# A nanobody against CysO-cysteine peptidase

The surface that this nanobody covers on CysO-cysteine peptidase combines a helix with a neighbouring loop. The helix displays proline, leucine and isoleucine side chains between acidic residues, and the loop carries two adjacent tyrosines and a glutamate.

Target sequence: MGHLDPETEPLDLTVEGARRILAHVQAEWPLEACGLLGGIGRRVLAVYPTRNELASPVRYRVHPEDLIRVIQELERQGWELVGIYHSHPHGPPAPSATDVAEAYYPEAVYVIAAPVHGEWRLRAFRIASGAVREVPIRLVE

Starting nanobody: QVQLQESGGGLVQAGGSLRLSCAVSGINFKPYKWYWYRQAPGKQRELVAIIFSRSYTGYADSAKGRFTISRDNTKNTVYLQMDNLKPEDTAVYYCNARKRGTNYWGQGTQVTVSS

Backbone model:
């Protein structure tokens, strides 16, 4: 196994989880939507839509009351914060310089929902030490 | 060596107030995100308040309206002002600092609220 790169291991996201993220980000258009992904390791077990405190089409901040509520729920379940998602309603489908600078959770996978050729797409990234690396999303049942 | 030192706990009657401090050394204070947790006997540790910047603060429902988190970047100190204390607030209170790849905890300070 010697040279596996854990930063590129897939994020496991259920079809229903992906649908919930996309429904949320579309409902918030043209504002950036955001939310949290709970589970274990790289496996997402729950999607927690949150309010964007900034109510902005170009920036997000998970509302602090929602952040605390979700962290408390994860801790009660023995789960962890696997990822954080937000939308770029007007693109690009990749992390901005601001997203990189404000990546508060170094172990989390950052999922970006953005339109590509008129269709919403999800892409996942690790953001650590200022470096951005794409992570495959593996849709699971 | 990184040190997070909580102080300001103690015994107080219900309805009273305490101000907890978390003095910080051995790390660059400003880039960290700061949390207050508490743990009552026989219970799971729970998040009480966050401060990620002077304008990004939040509180658990049990603390909202009664507790205020703040930070002083010049004194490298995080504070938790606790007003209108209730017996349910009895716990060990911990400060916690997080940044990419690091997670530091203090030793805790006991808060006991008597009726």

Numbering is sequential along each chain and follows no antibody scheme. Every structure and change in binding described here comes from computation, not measurement.

At the start, the binder's framework meets the target helix. Tyr37 hydrogen-bonds to target Glu75, Lys64 pairs with target Glu65, and Leu47 rests on target Ile68 and Ile71. In CDR2, Ile50 and Phe52 share target Leu67, while Tyr56 lies against target Arg61, Pro64 and Tyr104. Lys33 of CDR1 also meets target Tyr104. Each trial makes one or more substitutions in the incumbent, the best design so far.

## Trial 1: Arg54Asn

Once Arg54Asn is introduced, the predicted interaction weakens sharply. This CDR2 arginine has no persistent target contact, and the variant cannot be placed reliably, so the contacts leave the loss unexplained. The starting design remains the incumbent.

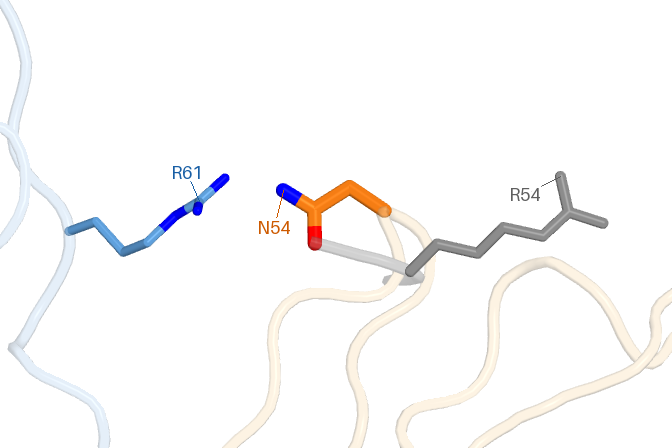
Arg54Asn is laid onto the incumbent's pose near target Arg61, with the old side chain gray, the new one orange and the target blue. Dashes in these pictures mark polar contacts in a single prediction; the description keeps to bonds found in a majority of the models.

## Trial 2: Phe52Ile

With Phe52Ile, predicted binding goes down. The CDR2 phenylalanine lies against target Leu67, whereas isoleucine meets target Tyr105 in a shifted pose. Binder Pro31 reaches target Pro106, but binder Ile50 and Tyr56 lose target Ile68 and Pro64, respectively. The flat ring may help seat CDR2 on the helix, and Phe52 stays.

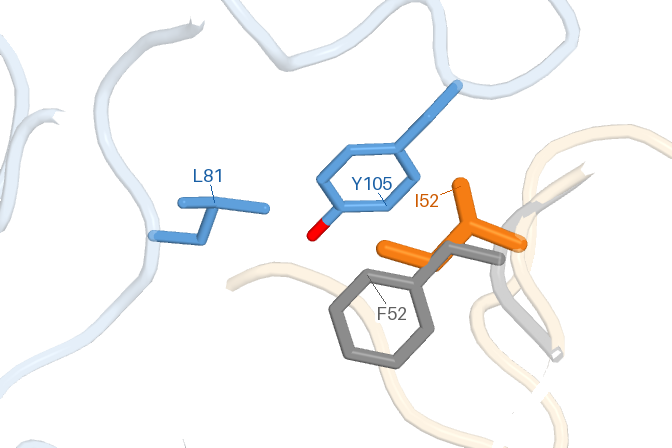
Phe52Ile appears with target Leu81 and Tyr105, the old binder laid onto the new pose.

## Trial 3: Asn28Asp/Lys33Arg/Arg100Gly

Calculations indicate that Asn28Asp/Lys33Arg/Arg100Gly favors complex formation. Where Lys33 simply leans on target Tyr104, Arg33 also hydrogen-bonds to its backbone, contacts target Tyr105 and forms a salt bridge with target Glu107. Binder Phe52 gains contact with target Tyr104 too.

Arginine's planar, charged end suits a loop offering both rings and hydrogen-bond acceptors. It is the likeliest contributor, since position 28 in CDR1 has no lasting contact and position 100 in CDR3 only grazes the target before and after. Its effect is not isolated, however, and all three substitutions are carried forward.

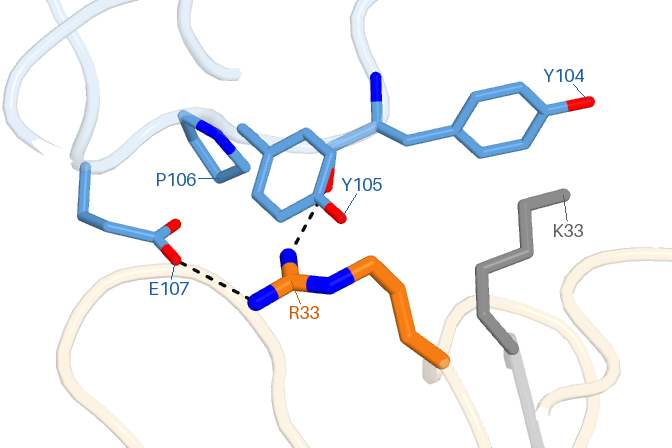
Lys33Arg is shown with target Tyr104, Tyr105, Pro106 and Glu107.

## Trial 4: Arg33Trp/Tyr56Trp/Gly101Tyr

Arg33Trp/Tyr56Trp/Gly101Tyr is predicted to be a much worse binder. No dependable pose emerges, so any explanation rests on the old contacts. Tryptophan cannot reproduce the salt bridge from Arg33 to target Glu107, and it lacks the Tyr56 hydroxyl that bonds to the backbone of target Val62. Position 101 in CDR3 gains bulk where it had no steady contact. Any of these could matter, and the incumbent stands.

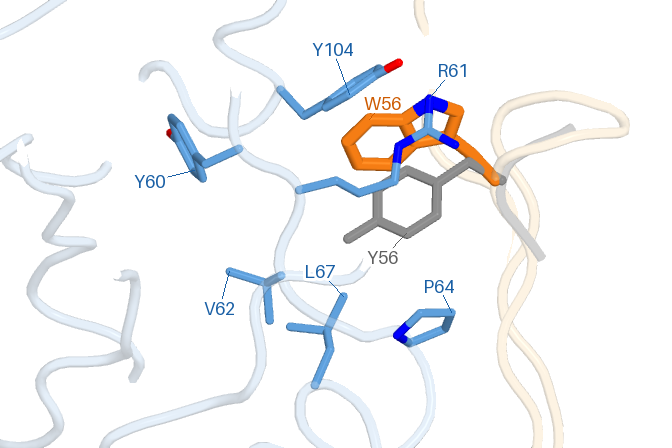
Tyr56Trp is laid onto the incumbent's pose beside target Arg61, Val62, Pro64 and Tyr104.

## Trial 5: Ser55Gly/Tyr56Lys/Thr57Leu

Swap in Ser55Gly/Tyr56Lys/Thr57Leu and the nanobody ends up a far weaker binder in the model. Its placement is uncertain. In the incumbent's CDR2, Ser55 and Thr57 only brush the target, while Tyr56 both packs and hydrogen-bonds. Lysine removes that ring and could bring positive charge near target Arg61, making it the main suspect. None of the three is kept.

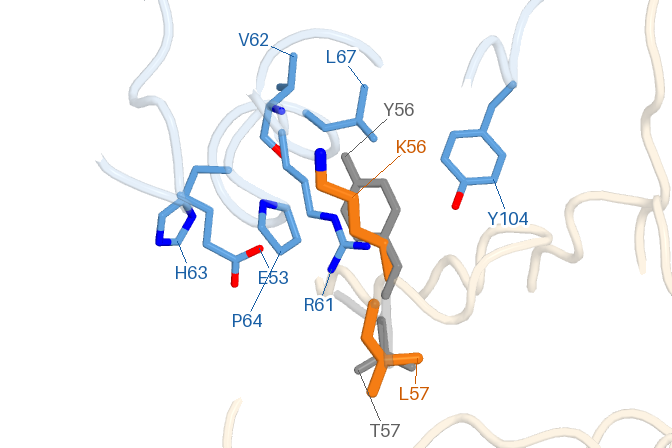
Tyr56Lys and Thr57Leu are laid onto the incumbent's pose near target Arg61, Val62, Pro64 and Tyr104.

## Trial 6: Phe52Trp/Arg98Ser

The prediction classes Phe52Trp/Arg98Ser as strongly affinity-reducing. The variant has no well-defined pose. Binder Phe52 sits among target Leu67, Tyr104 and Tyr105, where a larger indole may not fit. Serine at CDR3 position 98 also forfeits a salt bridge to target Glu75. The two costs cannot be separated, and the incumbent is retained.

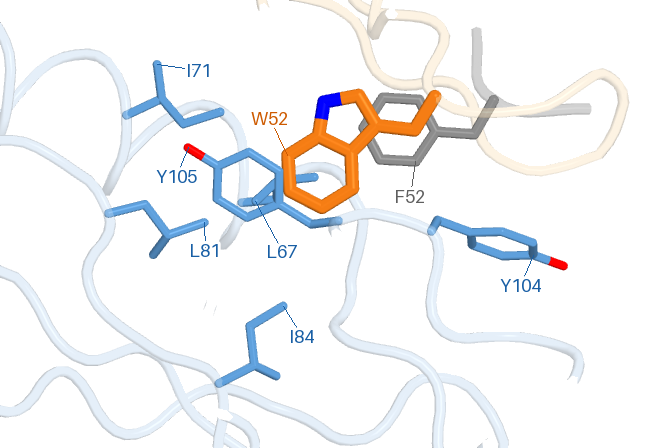
Phe52Trp is shown with target Leu67, Ile71, Tyr104 and Tyr105.

## Trial 7: Tyr35Phe/Tyr56Gln/Gly58Phe

Once Tyr35Phe/Tyr56Gln/Gly58Phe is introduced, the modelled interaction weakens greatly. No convincing complex is found. In the incumbent, Tyr35 of CDR1 skims target Tyr105, and Gly58 of CDR2 skims target Pro64 and Ile68. A ring at 58 might crowd the helix, while glutamine at 56 gives up a broad aromatic face. All three substitutions are dropped.

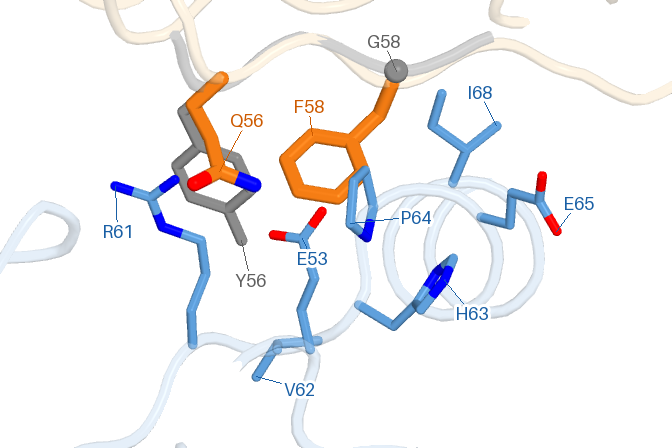
Tyr56Gln and Gly58Phe are laid onto the incumbent's pose near target Arg61, Pro64 and Ile68.

## Trial 8: Lys30Arg/Thr57Leu/Gly100Lys

With Lys30Arg/Thr57Leu/Gly100Lys, predicted binding stays about level. Position 30 in CDR1 still has no steady partner, and position 57 still just brushes target Pro64. Binder Lys100 forms a salt bridge with target Glu7 and touches target Glu107, but also approaches target Arg126. Repulsion may offset the new attraction, and the incumbent is unchanged.

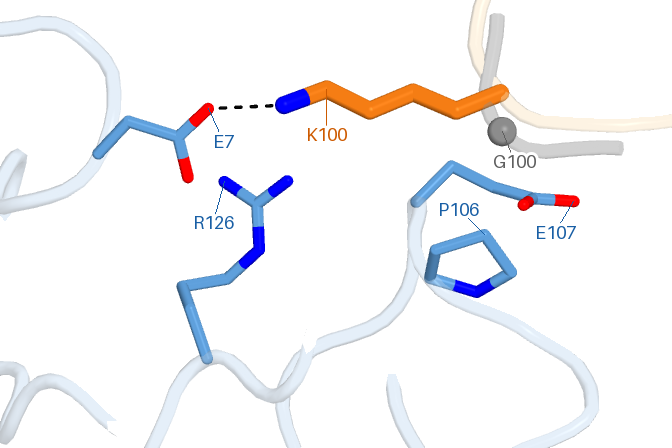
Gly100Lys is shown with target Glu7, Pro106, Glu107 and Arg126.

## Trial 9: Gly101Lys

Calculations indicate that Gly101Lys favors complex formation. Neither residue at this CDR3 position holds a target contact, so the interface offers no direct explanation. Reduced loop flexibility or longer-range attraction to acidic target residues is possible. Lys101 joins the incumbent.

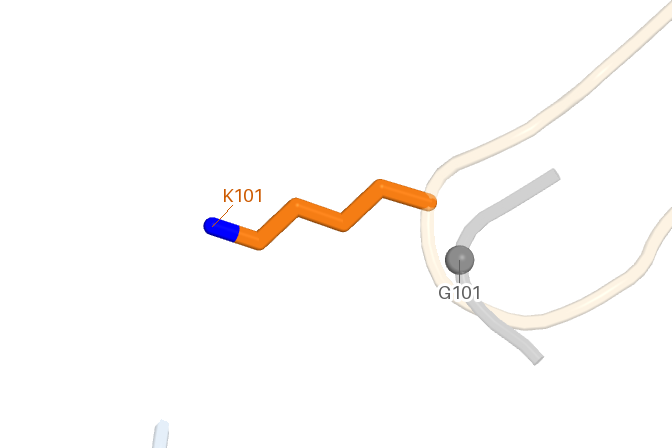
Gly101Lys is shown with no target residue close enough to draw.

## Trial 10: Ser53Val/Ser55Gly/Thr57Leu

Ser53Val/Ser55Gly/Thr57Leu is predicted to be a better binder. In CDR2, Ser53 scarcely reaches target Tyr104, whereas valine packs against it, a plausible gain from placing nonpolar surface beside a ring. Positions 55 and 57 keep only glancing contacts with target Arg61 and Pro64, though they may contribute indirectly. All three are carried forward. The acceptance of Gly55 and Leu57 here adds to the suspicion that Tyr56Lys drives the loss in trial 5.

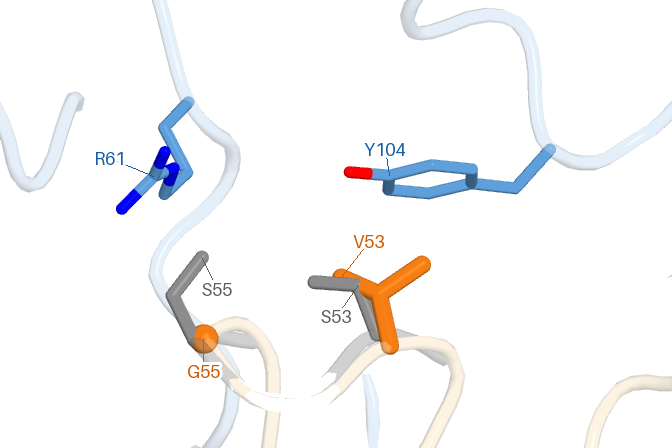
Ser53Val and Ser55Gly are shown with target Arg61 and Tyr104.

## Trial 11: Tyr56Phe/Arg98Lys

Swap in Tyr56Phe/Arg98Lys and the nanobody is expected to bind far more weakly. Although both substitutions are conservative, the variant finds no reliable pose. Phenylalanine keeps the ring but cannot hydrogen-bond to the backbone of target Val62. Lysine keeps the charge of Arg98, which only grazes target Glu75 in this incumbent, but shortens its reach. Neither is adopted.

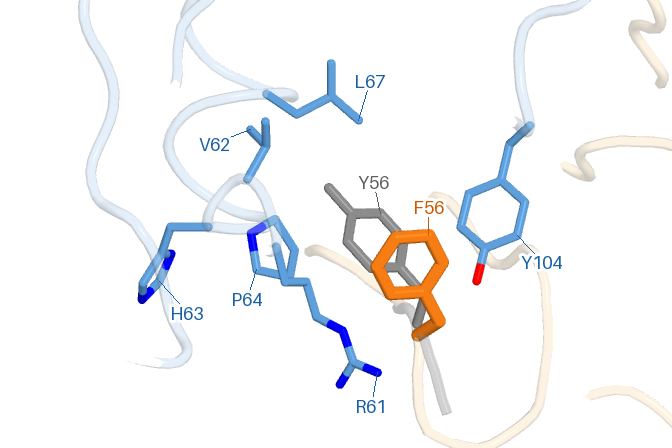
Tyr56Phe is laid onto the incumbent's pose beside target Arg61, Val62, Pro64, Leu67 and Tyr104.

## Trial 12: Arg98Lys/Lys99Arg

The prediction classes Arg98Lys/Lys99Arg as strongly affinity-reducing. The exchange preserves the charge of CDR3, yet the pose becomes uncertain. Contacts explain little, since Arg98 is marginal at target Glu75 and Lys99 has no steady partner. Arg98Lys is common to this trial and the previous one, which suggests, without proving, that arginine itself matters. The incumbent stands.

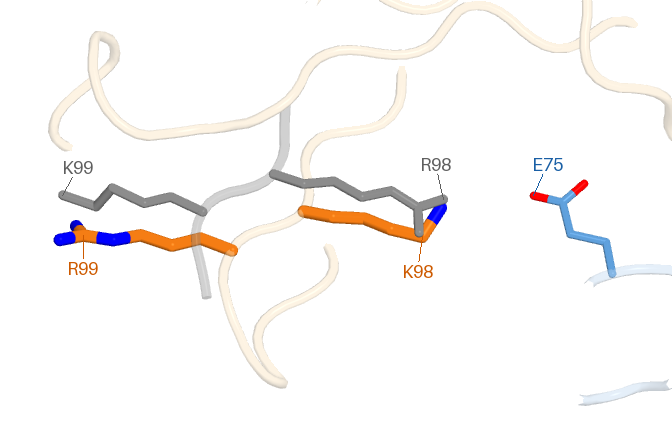
Arg98Lys and Lys99Arg are shown with target Glu75.

## Trial 13: Arg54Asn/Gly58Val

Once Arg54Asn/Gly58Val is introduced, the predicted interaction strengthens. Unlike the unengaged arginine, Asn54 hydrogen-bonds to the backbone of target Ala103 and lies against target Tyr104. Val58 settles on target Pro64, Leu67 and Ile68, a nonpolar patch that glycine hardly reaches.

The surroundings adjust. Binder Arg33 trades its contacts with target Tyr104 for a hydrogen bond to target Tyr105, and binder Ile50 leaves target Leu67. Binder Leu47 and Asp61 gain packing against target Gln72 and Glu65, respectively.

Both substitutions are kept. Since Arg54Asn alone fares badly in trial 1, its effect seems to depend on Val58 or on the substitutions adopted in between.

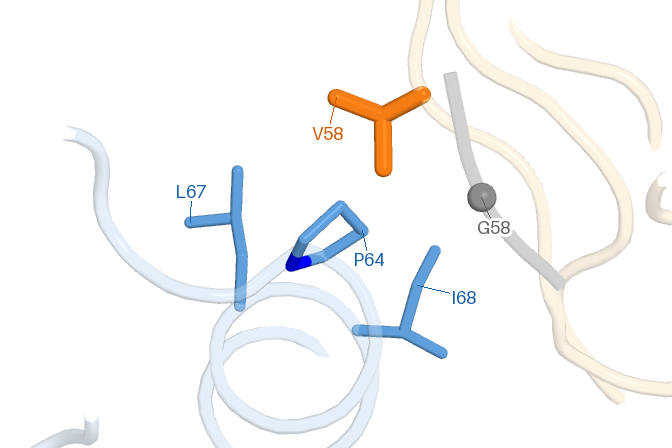
Gly58Val is shown with target Pro64, Leu67 and Ile68.

## Trial 14: Asn54Gly/Val58Leu

With Asn54Gly/Val58Leu, predicted binding goes down steeply. No trustworthy pose remains. Glycine removes the side chain that meets target Ala103 and Tyr104, and leucine, longer and differently branched than valine, may fit poorly against the helix. Either could be responsible, and the incumbent is retained.

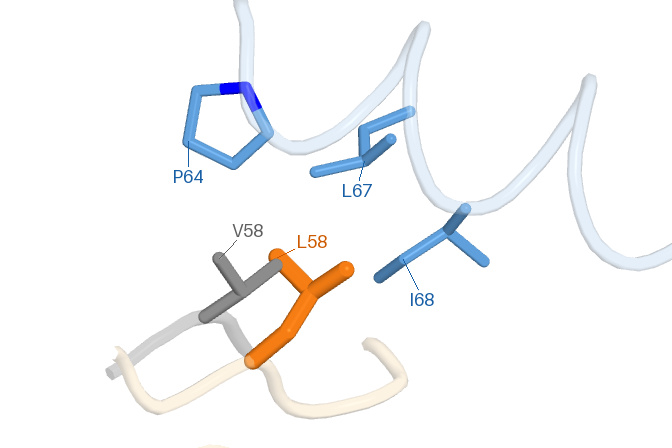
Val58Leu is shown with target Pro64, Leu67 and Ile68.

## Trial 15: Asn54Gln/Val58Trp/Arg98His

Calculations indicate that Asn54Gln/Val58Trp/Arg98His strongly disfavors complex formation. The variant cannot be positioned with confidence. Glutamine may overshoot the backbone of target Ala103, tryptophan may crowd the helix, and mostly neutral histidine is unlikely to preserve the salt bridge that Arg98 now makes with target Glu75. None is tested alone, and none is kept.

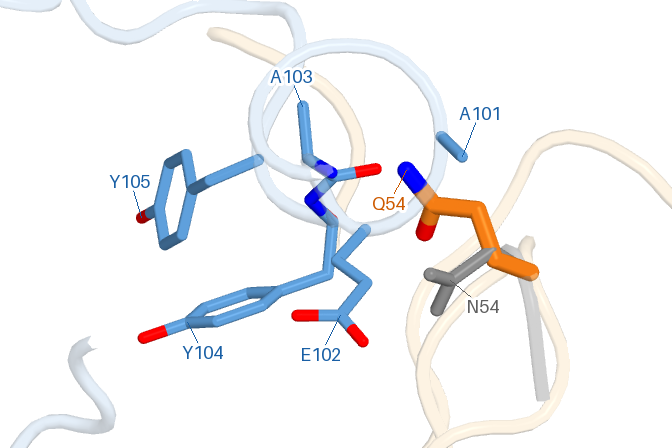
Asn54Gln is laid onto the incumbent's pose near target Ala103, Tyr104 and Tyr105.

## The resulting design

The overall best is the design from trial 13, which carries Asn28Asp/Lys33Arg/Ser53Val/Arg54Asn/Ser55Gly/Thr57Leu/Gly58Val/Arg100Gly/Gly101Lys. It is predicted to bind far better than the start, with a confidently modelled interface.

Final nanobody: QVQLQESGGGLVQAGGSLRLSCAVSGIDFKPYRWYWYRQAPGKQRELVAIIFVNGYLVYADSAKGRFTISRDNTKNTVYLQMDNLKPEDTAVYYCNARKGKTNYWGQGTQVTVSS

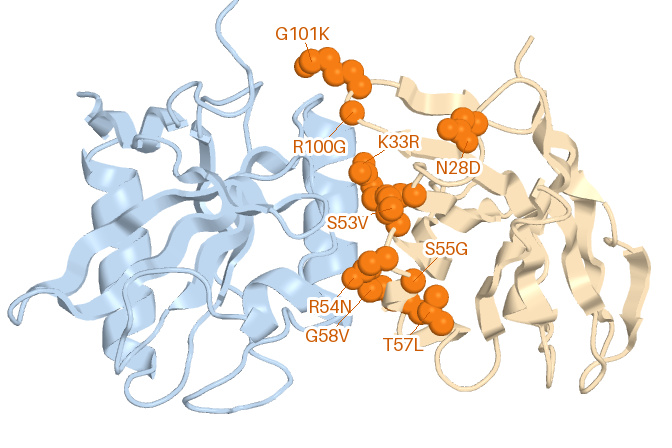
The final complex shows the target in pale blue and the binder in pale orange, with side chains that differ from the start as orange spheres.

## What this target wants from a binder

Against the target helix, the predictions favor nonpolar side chains of moderate size: Leu47, Ile50 and Val58 together cover target Pro64, Leu67, Ile68 and Ile71. Binder Tyr37 and Arg98 hold target Glu75 through a hydrogen bond and a salt bridge.

At the target's tyrosine loop, they favor rings and well-placed hydrogen-bond donors. Binder Phe52 links both tyrosines to target Leu67, and binder Tyr56 contacts target Arg61 and Tyr104. Binder Arg33 pairs with target Glu107, which also accepts a hydrogen bond from the backbone of binder Gly100. Asn54 reaches the backbone of target Ala103, but is favored only in the later design, alongside Val58. Binder Lys101 helps without a steady contact.

The predictions argue against isoleucine at binder position 52, against replacing Tyr56 or Arg98, and against side chains larger than valine at 58. Only the first of these rests on a single substitution, while the others are inferred from repeated losses in combination.